The target was a predicted lipoprotein of the COG4315 family from Actinomycetes, with this sequence: MATSKLGKVIVDAKGMTVYYFTPDTAGSGKSACSGKCLTAWPAVVPSATVPTATGVSAKLGAITRDDGTKQATVDGRPVYTFAFDKAPGDVTGQGDKGVWWVISPDGAQIGG

The starting design was a minibinder of 91 residues: SLSGLSREERKRVLNERFWRYFDRFYDRYYERYRDYFSEDEFYRLFFKFIDGAYERLEEVFLRNPDDEEAFRRAFEAVAEAFDAYIRRLLQ

Structure prediction before any mutation:
């Protein structure tokens, strides 16, 4: 996780902010973001070996998308980055369309 | 009828419609302007322009969720405004 102007948030392996998408249903094994949505909000790729996250108490996992690719989950919810965040620490996707929200290290959605 | 859906269910329907029309109009306008932009440049311009109009599109949806044609026409109007914007950029 990393500290942002929104507090401590979950980030990917490169330090880029990670978001929930509220149309997703936790634990469903499905993602509601595909096609051009996924271009703007790329799916976070889970670790190839064992998921590890220092300072993160949320349950980390993965789903298999309909096209066979893997996507990381936080507390059973699929997670994404935002293509228009340019650097670690950016949170420019926060609150977008009322459905994209950053994640605290305990898995809580910040906002919405 | 969509009028009986919860707030969360309406968000899912709106999301599905938004990206369906986003995809359709994106393909139309990229085909028109592909010689002037890389796909990455064009996607960024189109995304930012449509994102700026999202509140209006959401308002159209919430006013009458069952009237998908009204949503399509509103999206088309935003896409036509994008087209006018791009034509000014290329002059």
């Amino acid at each position: 996780m990393a500290t942002s102007k929104l507090g401590k948030v979950i980030v990917d392996a490169k330090g880029m902010t990670v978001y929930y998408f509220t149309p997703d249903t936790a634990g469903s094994g499905k993602s509601a973001c595909s096609g051009k949505c996924l271009t703007a909000w790329p799916a976070v790729v889970p670790s190839a070996t064992v998921p590890t996250a220092t300072g993160v108490s949320a349950k980390l996992g993965a789903i298999t998308r309909d096209d066979g690719t893997k996507q990381a989950t936080v507390d059973g919810r699929p997670v994404y980055t935002f293509a228009f965040d340019k650097a670690p620490g950016d949170v420019t996707g926060q609150g977008d369309k009322g459905v994209w929200w950053v994640i605290s290290p305990d898995g809580a959605q910040i906002g919405g | 009828s969509l009028s009986g859906l919860s707030r969360e269910e309406r968000k899912r329907v709106l999301n599905e419609r938004f990206w369906r029309y986003f995809d359709r109009f994106y393909d139309r306008y990229y085909e028109r302007y592909r010689d002037y932009f890389s796909e990455d440049e064009f996607y960024r311009l189109f995304f930012k322009f449509i994102d700026g109009a999202y509140e209006r599109l959401e308002e159209v949806f919430l006013r009458n969720p069952d009237d998908e044609e009204a949503f399509r026409r509103a999206f088309e109007a935003v896409a036509e405004a994008f087209d006018a914007y791009i034509r000014r950029l290329l002059q």

Let me show you the site. On the target, K36, C37, T39 and A40 lay in helices, while loops supplied F21 to P23, F82 to F84, and D96 to V99. The binder met this surface with its first two helices. We took one change at a time, each made on the best design so far, which I'll call the baseline. All the structures and shifts in binding you'll hear about were computed, and none was measured.

We began with W to N at position 19, which was predicted to hurt binding badly. In the binder's first helix, W19 had rested against the target's K36 and C37. With asparagine there, the model could not place the binder with confidence. My inference was that a small polar amide could not replace that broad ring.

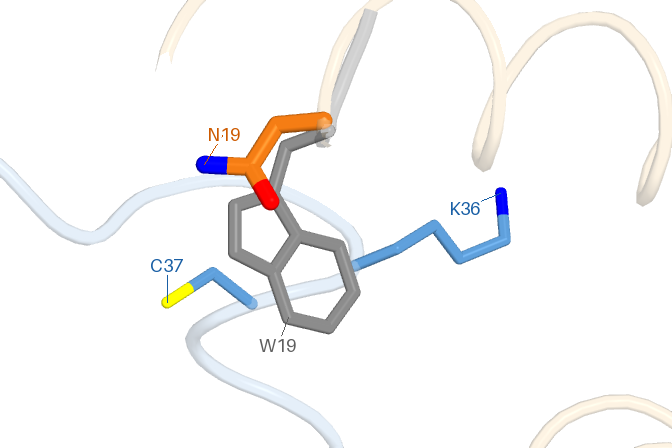
W to N at position 19, overlaid on the earlier design's pose near target K36 and C37, with the old side chain gray, the new one orange and the target's residues blue. These views use one predicted model apiece and draw its polar contacts as dashes; the text goes by what most predictions agree on, which may be fewer bonds.

According to the structural model, K to H at position 11 decreased binding. This first-helix lysine had hydrogen bonded to the backbone of target G98 and lain against V99. The histidine variant had no reliable pose, so I can only suggest that a shorter, stiffer side chain struggled to reach that loop.

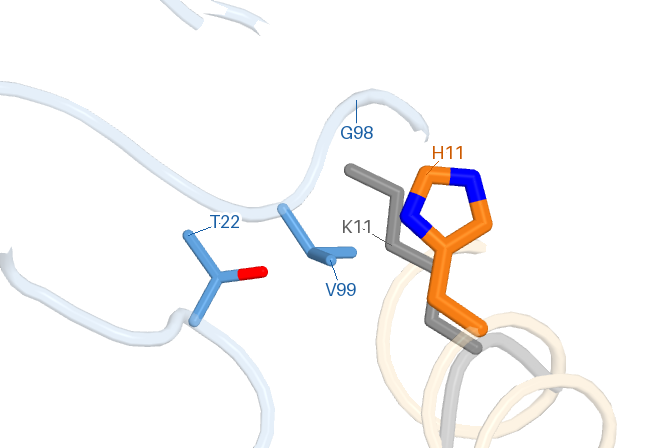
K to H at position 11, with target T22, G98 and V99.

The variant with Y to D at position 43, in the second helix, was likely to bind about as well as the baseline. Tyrosine had hydrogen bonded to the backbone of target K36 and A40, and packed against both as well as T39 and F84. Aspartate merely grazed T39, while the binder's F47 shifted from target F82 to T39. So much lost contact cost surprisingly little, and we kept the starting design.

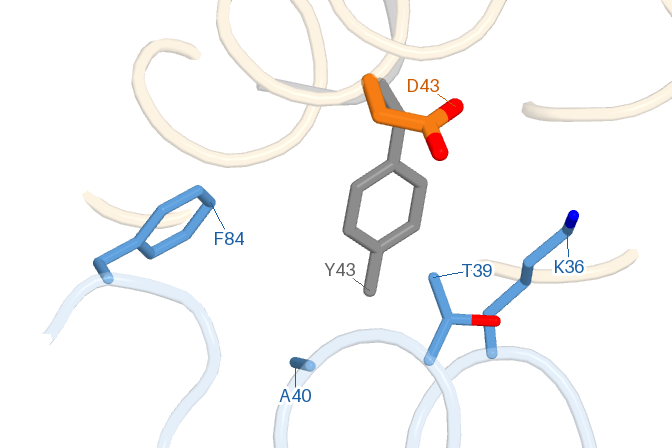
Y to D at position 43, with target K36, T39, A40 and F84.

We then looked at E to L at position 16, and the predicted call was enhanced binding. The glutamate, in the first helix, had held no steady contact, and leucine only brushed target A32. Next door, the binder's N15 traded target P23 for V99. The contacts said little, though a nonpolar side chain may have suited this edge better than a charge. L16 joined the baseline.

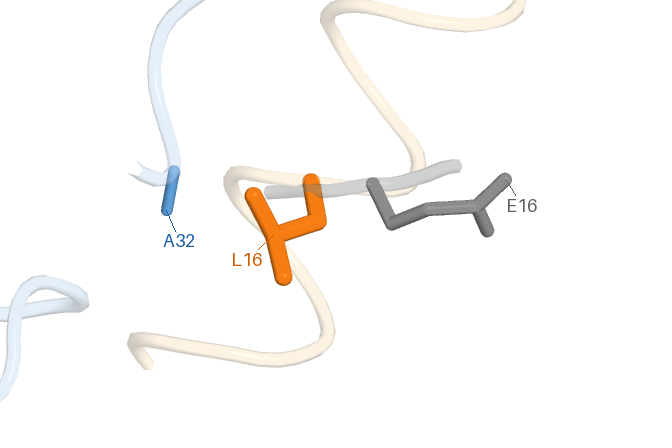
E to L at position 16, beside target A32.

With Y to F at position 43, the design looked like a far better binder in the model. Removing the hydroxyl ended the backbone hydrogen bonds, but the ring stayed against target K36, T39 and A40 and also reached F84. The binder's R44 gained a hydrogen bond to the backbone of target A83, and its D27 lost a salt bridge to K36. Perhaps burying the hydroxyl had cancelled the benefit of the ring, which would also explain why aspartate had matched tyrosine. We carried F43 forward.

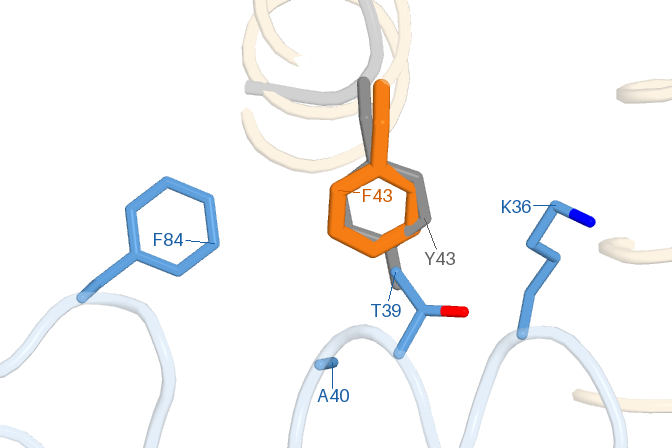
Y to F at position 43, with target K36, T39, A40 and F84.

Binding was next evaluated for R to M at position 44, which hurt it in the prediction. Methionine still lay on target F84 but could not make arginine's hydrogen bond to A83, and the binder's K48 also came off F84. Those losses alone did not establish the cause. We stayed with arginine.

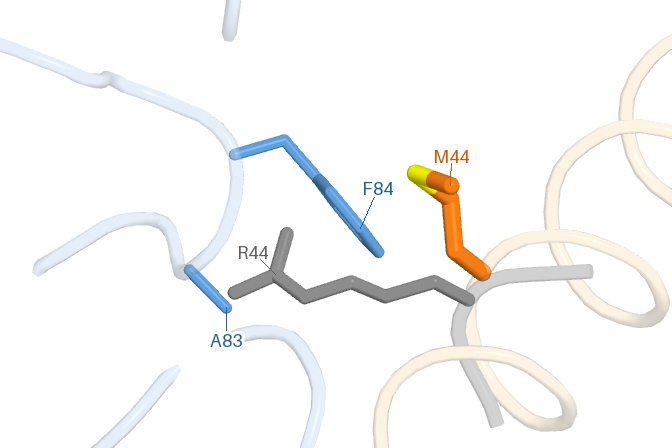
R to M at position 44, with target A83 and F84.

In the structural model, L to R at position 16 decreased binding. Leucine had by now been in light contact with target F21, P23 and A32, whereas arginine found no steady partner. The binder's N15 returned to P23 and its D27 to K36, without rescuing the variant. Both charged residues had now trailed leucine, suggesting that this patch preferred a hydrocarbon.

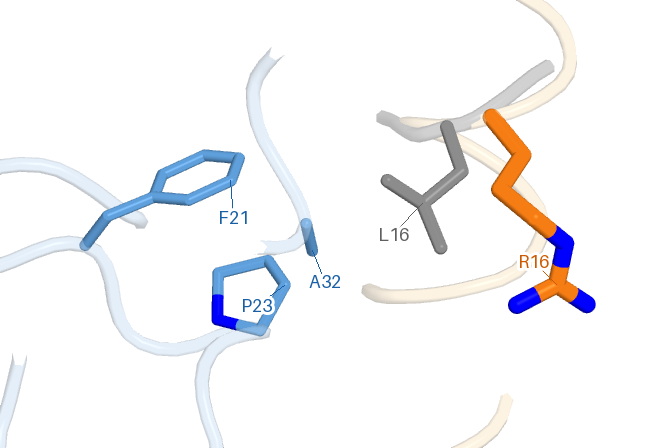
L to R at position 16, with target F21, P23 and A32.

The variant with N to S at position 15 was expected to bind more avidly than the baseline. Asparagine had touched target F21 and V99, and serine kept only V99. But its neighbors in the first helix gained, with R12 packing against target T22 and L16 against P23. The smaller side chain probably let the helix settle closer to that loop. S15 went into the baseline.

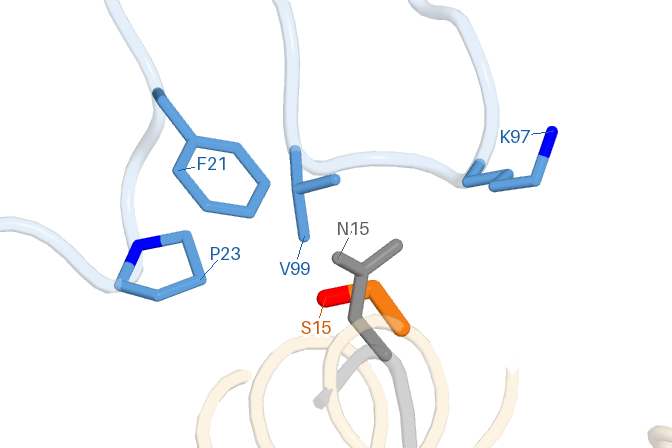
N to S at position 15, with target F21, P23, K97 and V99.

For D to S at position 23, the predicted call was sharply reduced binding. This first-helix aspartate had packed against target K36 and hydrogen bonded to its backbone. Serine kept the packing but lost the bond. Further along, the binder's L16 left target F21 and P23, and its R12 left T22, despite new polar contacts from R12 and D27. The aspartate seemed to have held the whole helix in position.

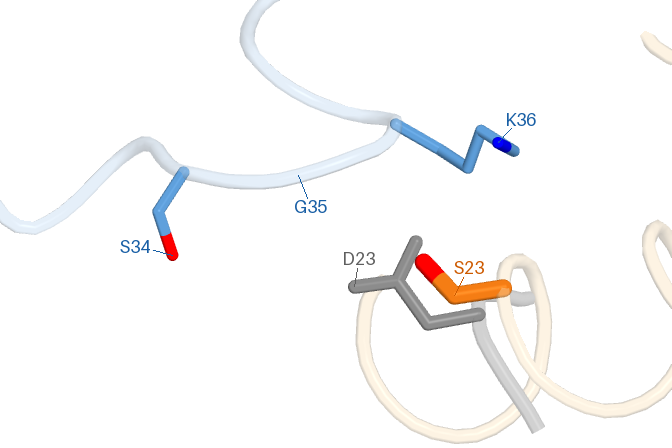
D to S at position 23, with target S34, G35 and K36.

With I to M at position 50, the modelled design looked like neither a better nor a worse binder. Neither side chain made steady contact with the target from this spot in the second helix. The binder's K11 slipped off target G98 at no evident cost, and we kept isoleucine.

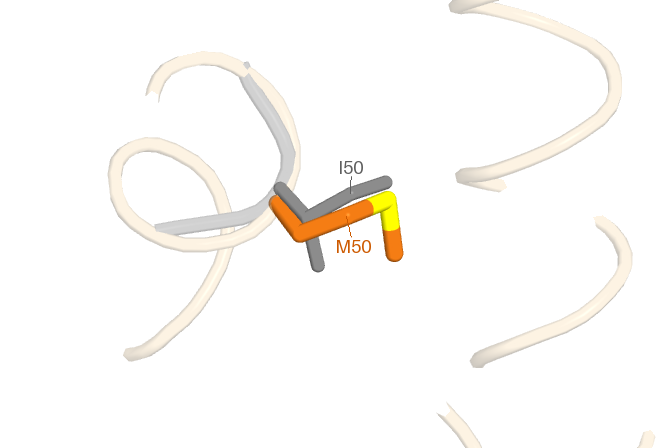
I to M at position 50, with no target residue near enough to draw.

We evaluated E to A at position 59, which neither helped nor hurt predicted binding. This second-helix position had no steady contact before or after, so its charge apparently mattered little to the target. The baseline stood.

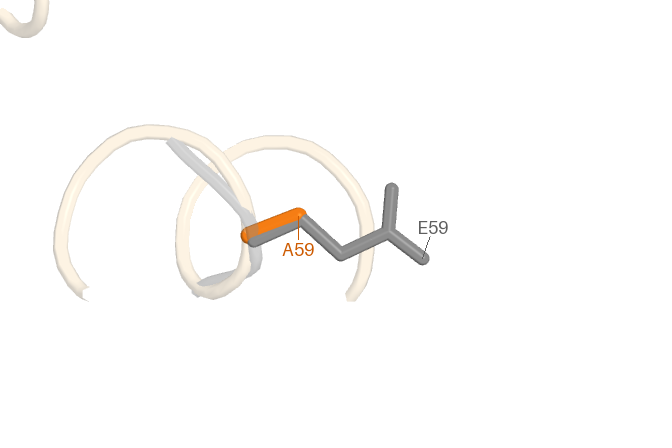
E to A at position 59, with no target residue close enough to show.

According to the model, W to D at position 19 weakened binding. Tryptophan had been covering target K36, C37 and A40, while aspartate only skimmed F21 and C37. A negative charge near the lysine was evidently no substitute for a large, mostly nonpolar surface, and W19 stayed.

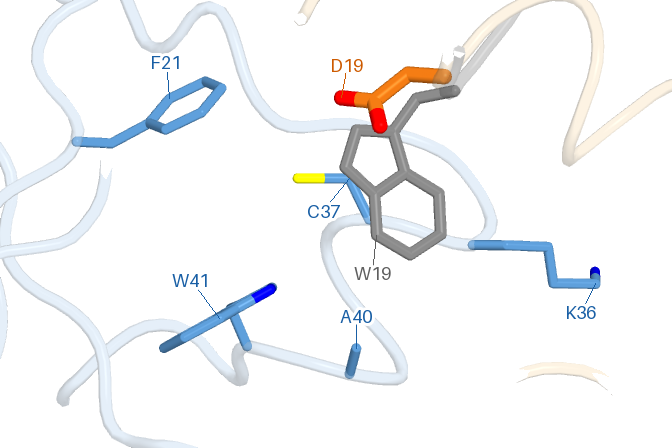
W to D at position 19, with target F21, K36, C37, A40 and W41.

The variant with R to V at position 12 was likely to bind much as the baseline did. Valine lay against target T22 and P23 just as arginine had. That suggested the loop needed some packing here but no positive charge. With nothing gained, we kept R12.

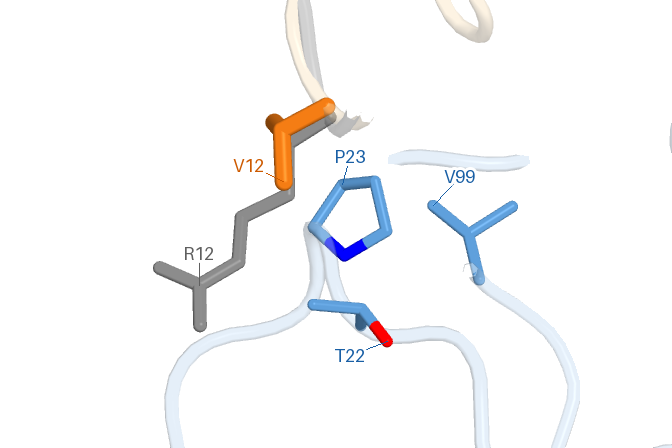
R to V at position 12, with target T22, P23 and V99.

Then came Y to R at position 54, and the prediction was a large drop in binding. From the second helix, tyrosine had packed against target K97, whereas arginine made no lasting contact. An aromatic ring can cradle a lysine's long side chain, and arginine presumably replaced that support with a like charge. Y54 remained.

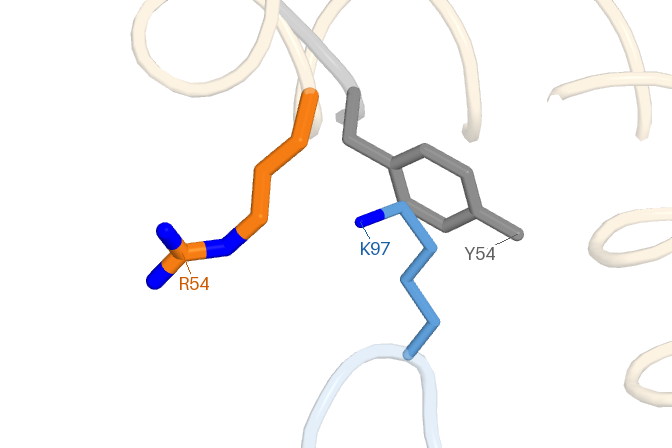
Y to R at position 54, beside target K97.

With E to Q at position 8, the design looked no stronger or weaker in the model. The glutamate had just grazed target G98, and glutamine just grazed G112. The binder's K11 again lost G98 without apparent penalty. Position 8 seemed peripheral, and the baseline was unchanged.

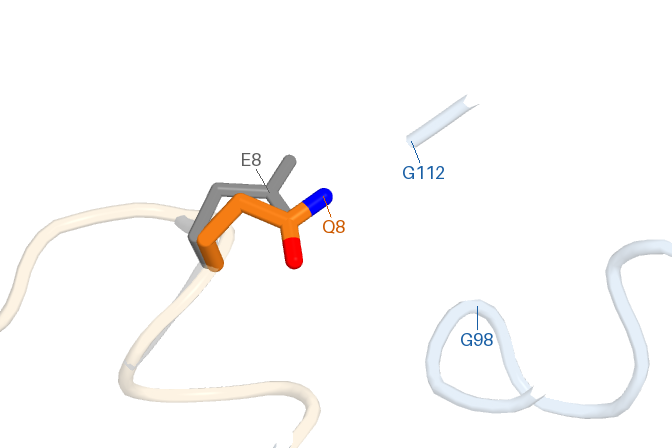
E to Q at position 8, with target G98 and G112.

We evaluated R to Y at position 44, and computed binding neither rose nor fell. Tyrosine packed against target F84, while the hydrogen bond to A83 and the binder's K48 contact with F84 both disappeared. Methionine had suffered those same losses and done worse, so the contacts did not separate the two. Possibly a flat group, whether ring or guanidinium, sat better on the phenylalanine. We retained R44.

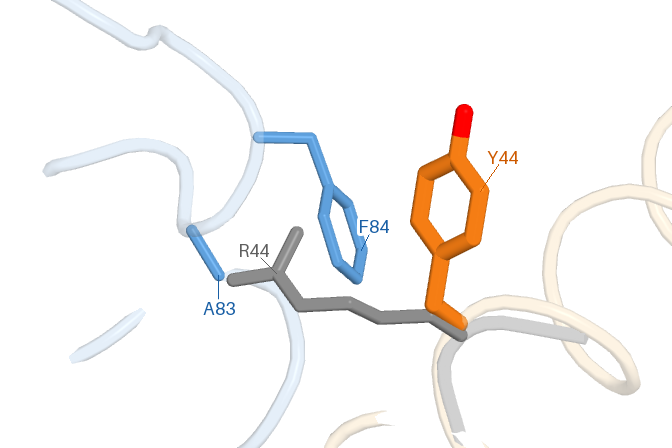
R to Y at position 44, with target A83 and F84.

In the structural model, W to N at position 19, now tried on the improved baseline, again decreased binding, though less drastically. Asparagine held on to target C37 but gave up K36 and A40. The binder's K11 and R12 also lost target G98 and T22, while its D27 regained the salt bridge to K36. The changes made since the start may have cushioned the loss of the ring, but tryptophan kept its place.

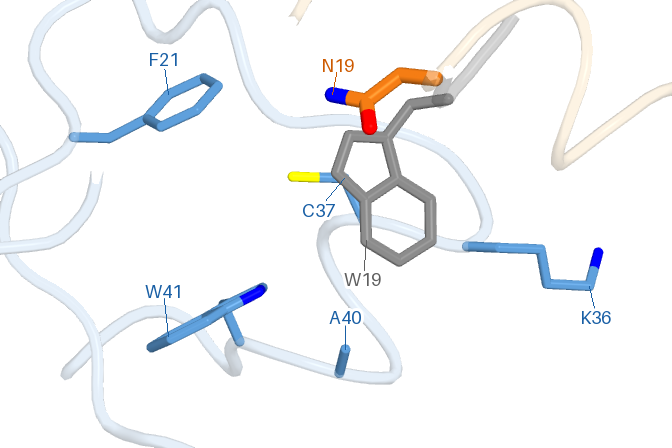
W to N at position 19, with target F21, K36, C37, A40 and W41.

The variant with K to T at position 48 was expected to bind about as well as the baseline. Lysine had leaned on target F84 from the second helix, and the shorter threonine hardly reached it. That contact appeared dispensable, perhaps because the binder's R44 and F47 also covered the ring. We left K48 alone.

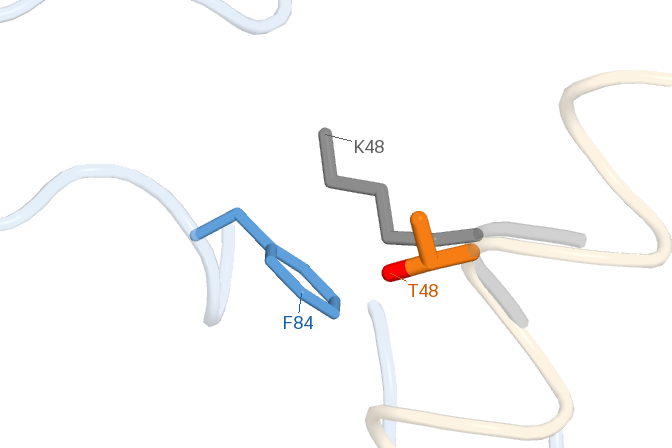
K to T at position 48, beside target F84.

We looked at D to V at position 23, where the predicted call was greatly reduced binding. Valine had no way to make aspartate's hydrogen bond to the backbone of target K36, and the model found no dependable pose. Together with the serine result, this pointed to a specific need for the carboxylate, so D23 stayed.

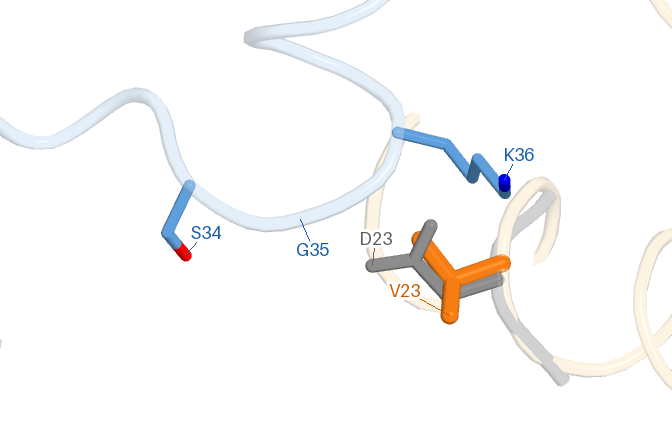
D to V at position 23, with target S34, G35 and K36.

The best design overall therefore carried three changes: E to L at position 16, Y to F at position 43, and N to S at position 15. It had a confidently modelled interface and was predicted to bind far better than the starting design. Here is its sequence: SLSGLSREERKRVLSLRFWRYFDRFYDRYYERYRDYFSEDEFFRLFFKFIDGAYERLEEVFLRNPDDEEAFRRAFEAVAEAFDAYIRRLLQ

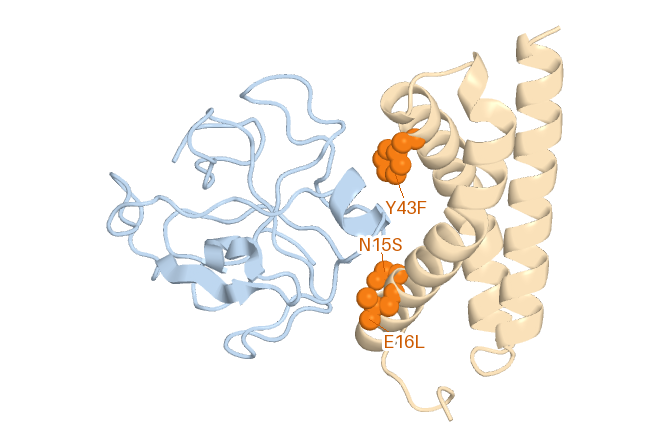
The whole final complex, with the target pale blue, the binder pale orange and the side chains that differ from the start as orange spheres.

So what did this target want from a binder? Around its K36 to A40 stretch, the predictions favored tryptophan at binder position 19, aspartate at 23 to hydrogen bond to the backbone, and phenylalanine, with no hydroxyl, at 43. Near its F21 to P23 loop and V99, they favored a small serine at 15 beside a nonpolar leucine at 16. They also preferred tyrosine at 54 against target K97, lysine over histidine at 11, and arginine or tyrosine at 44 against target F84.

The binder's F18, F22, Y26, E39, F47 and D51 also sat in the final interface, but they were never varied, so their importance remained untested. Positions 8, 12, 48, 50 and 59 each tolerated the one change tried.

The things to avoid, on these predictions, were small polar residues at 19, serine or valine at 23, a charge at 16, methionine at 44, and arginine facing target K97 from position 54. Nor was an extra polar contact a dependable guide, since the salt bridge from binder D27 to target K36 vanished in the largest predicted gain and kept returning in weaker variants. What the predictions favored was close nonpolar packing, held in place by a well-positioned aspartate.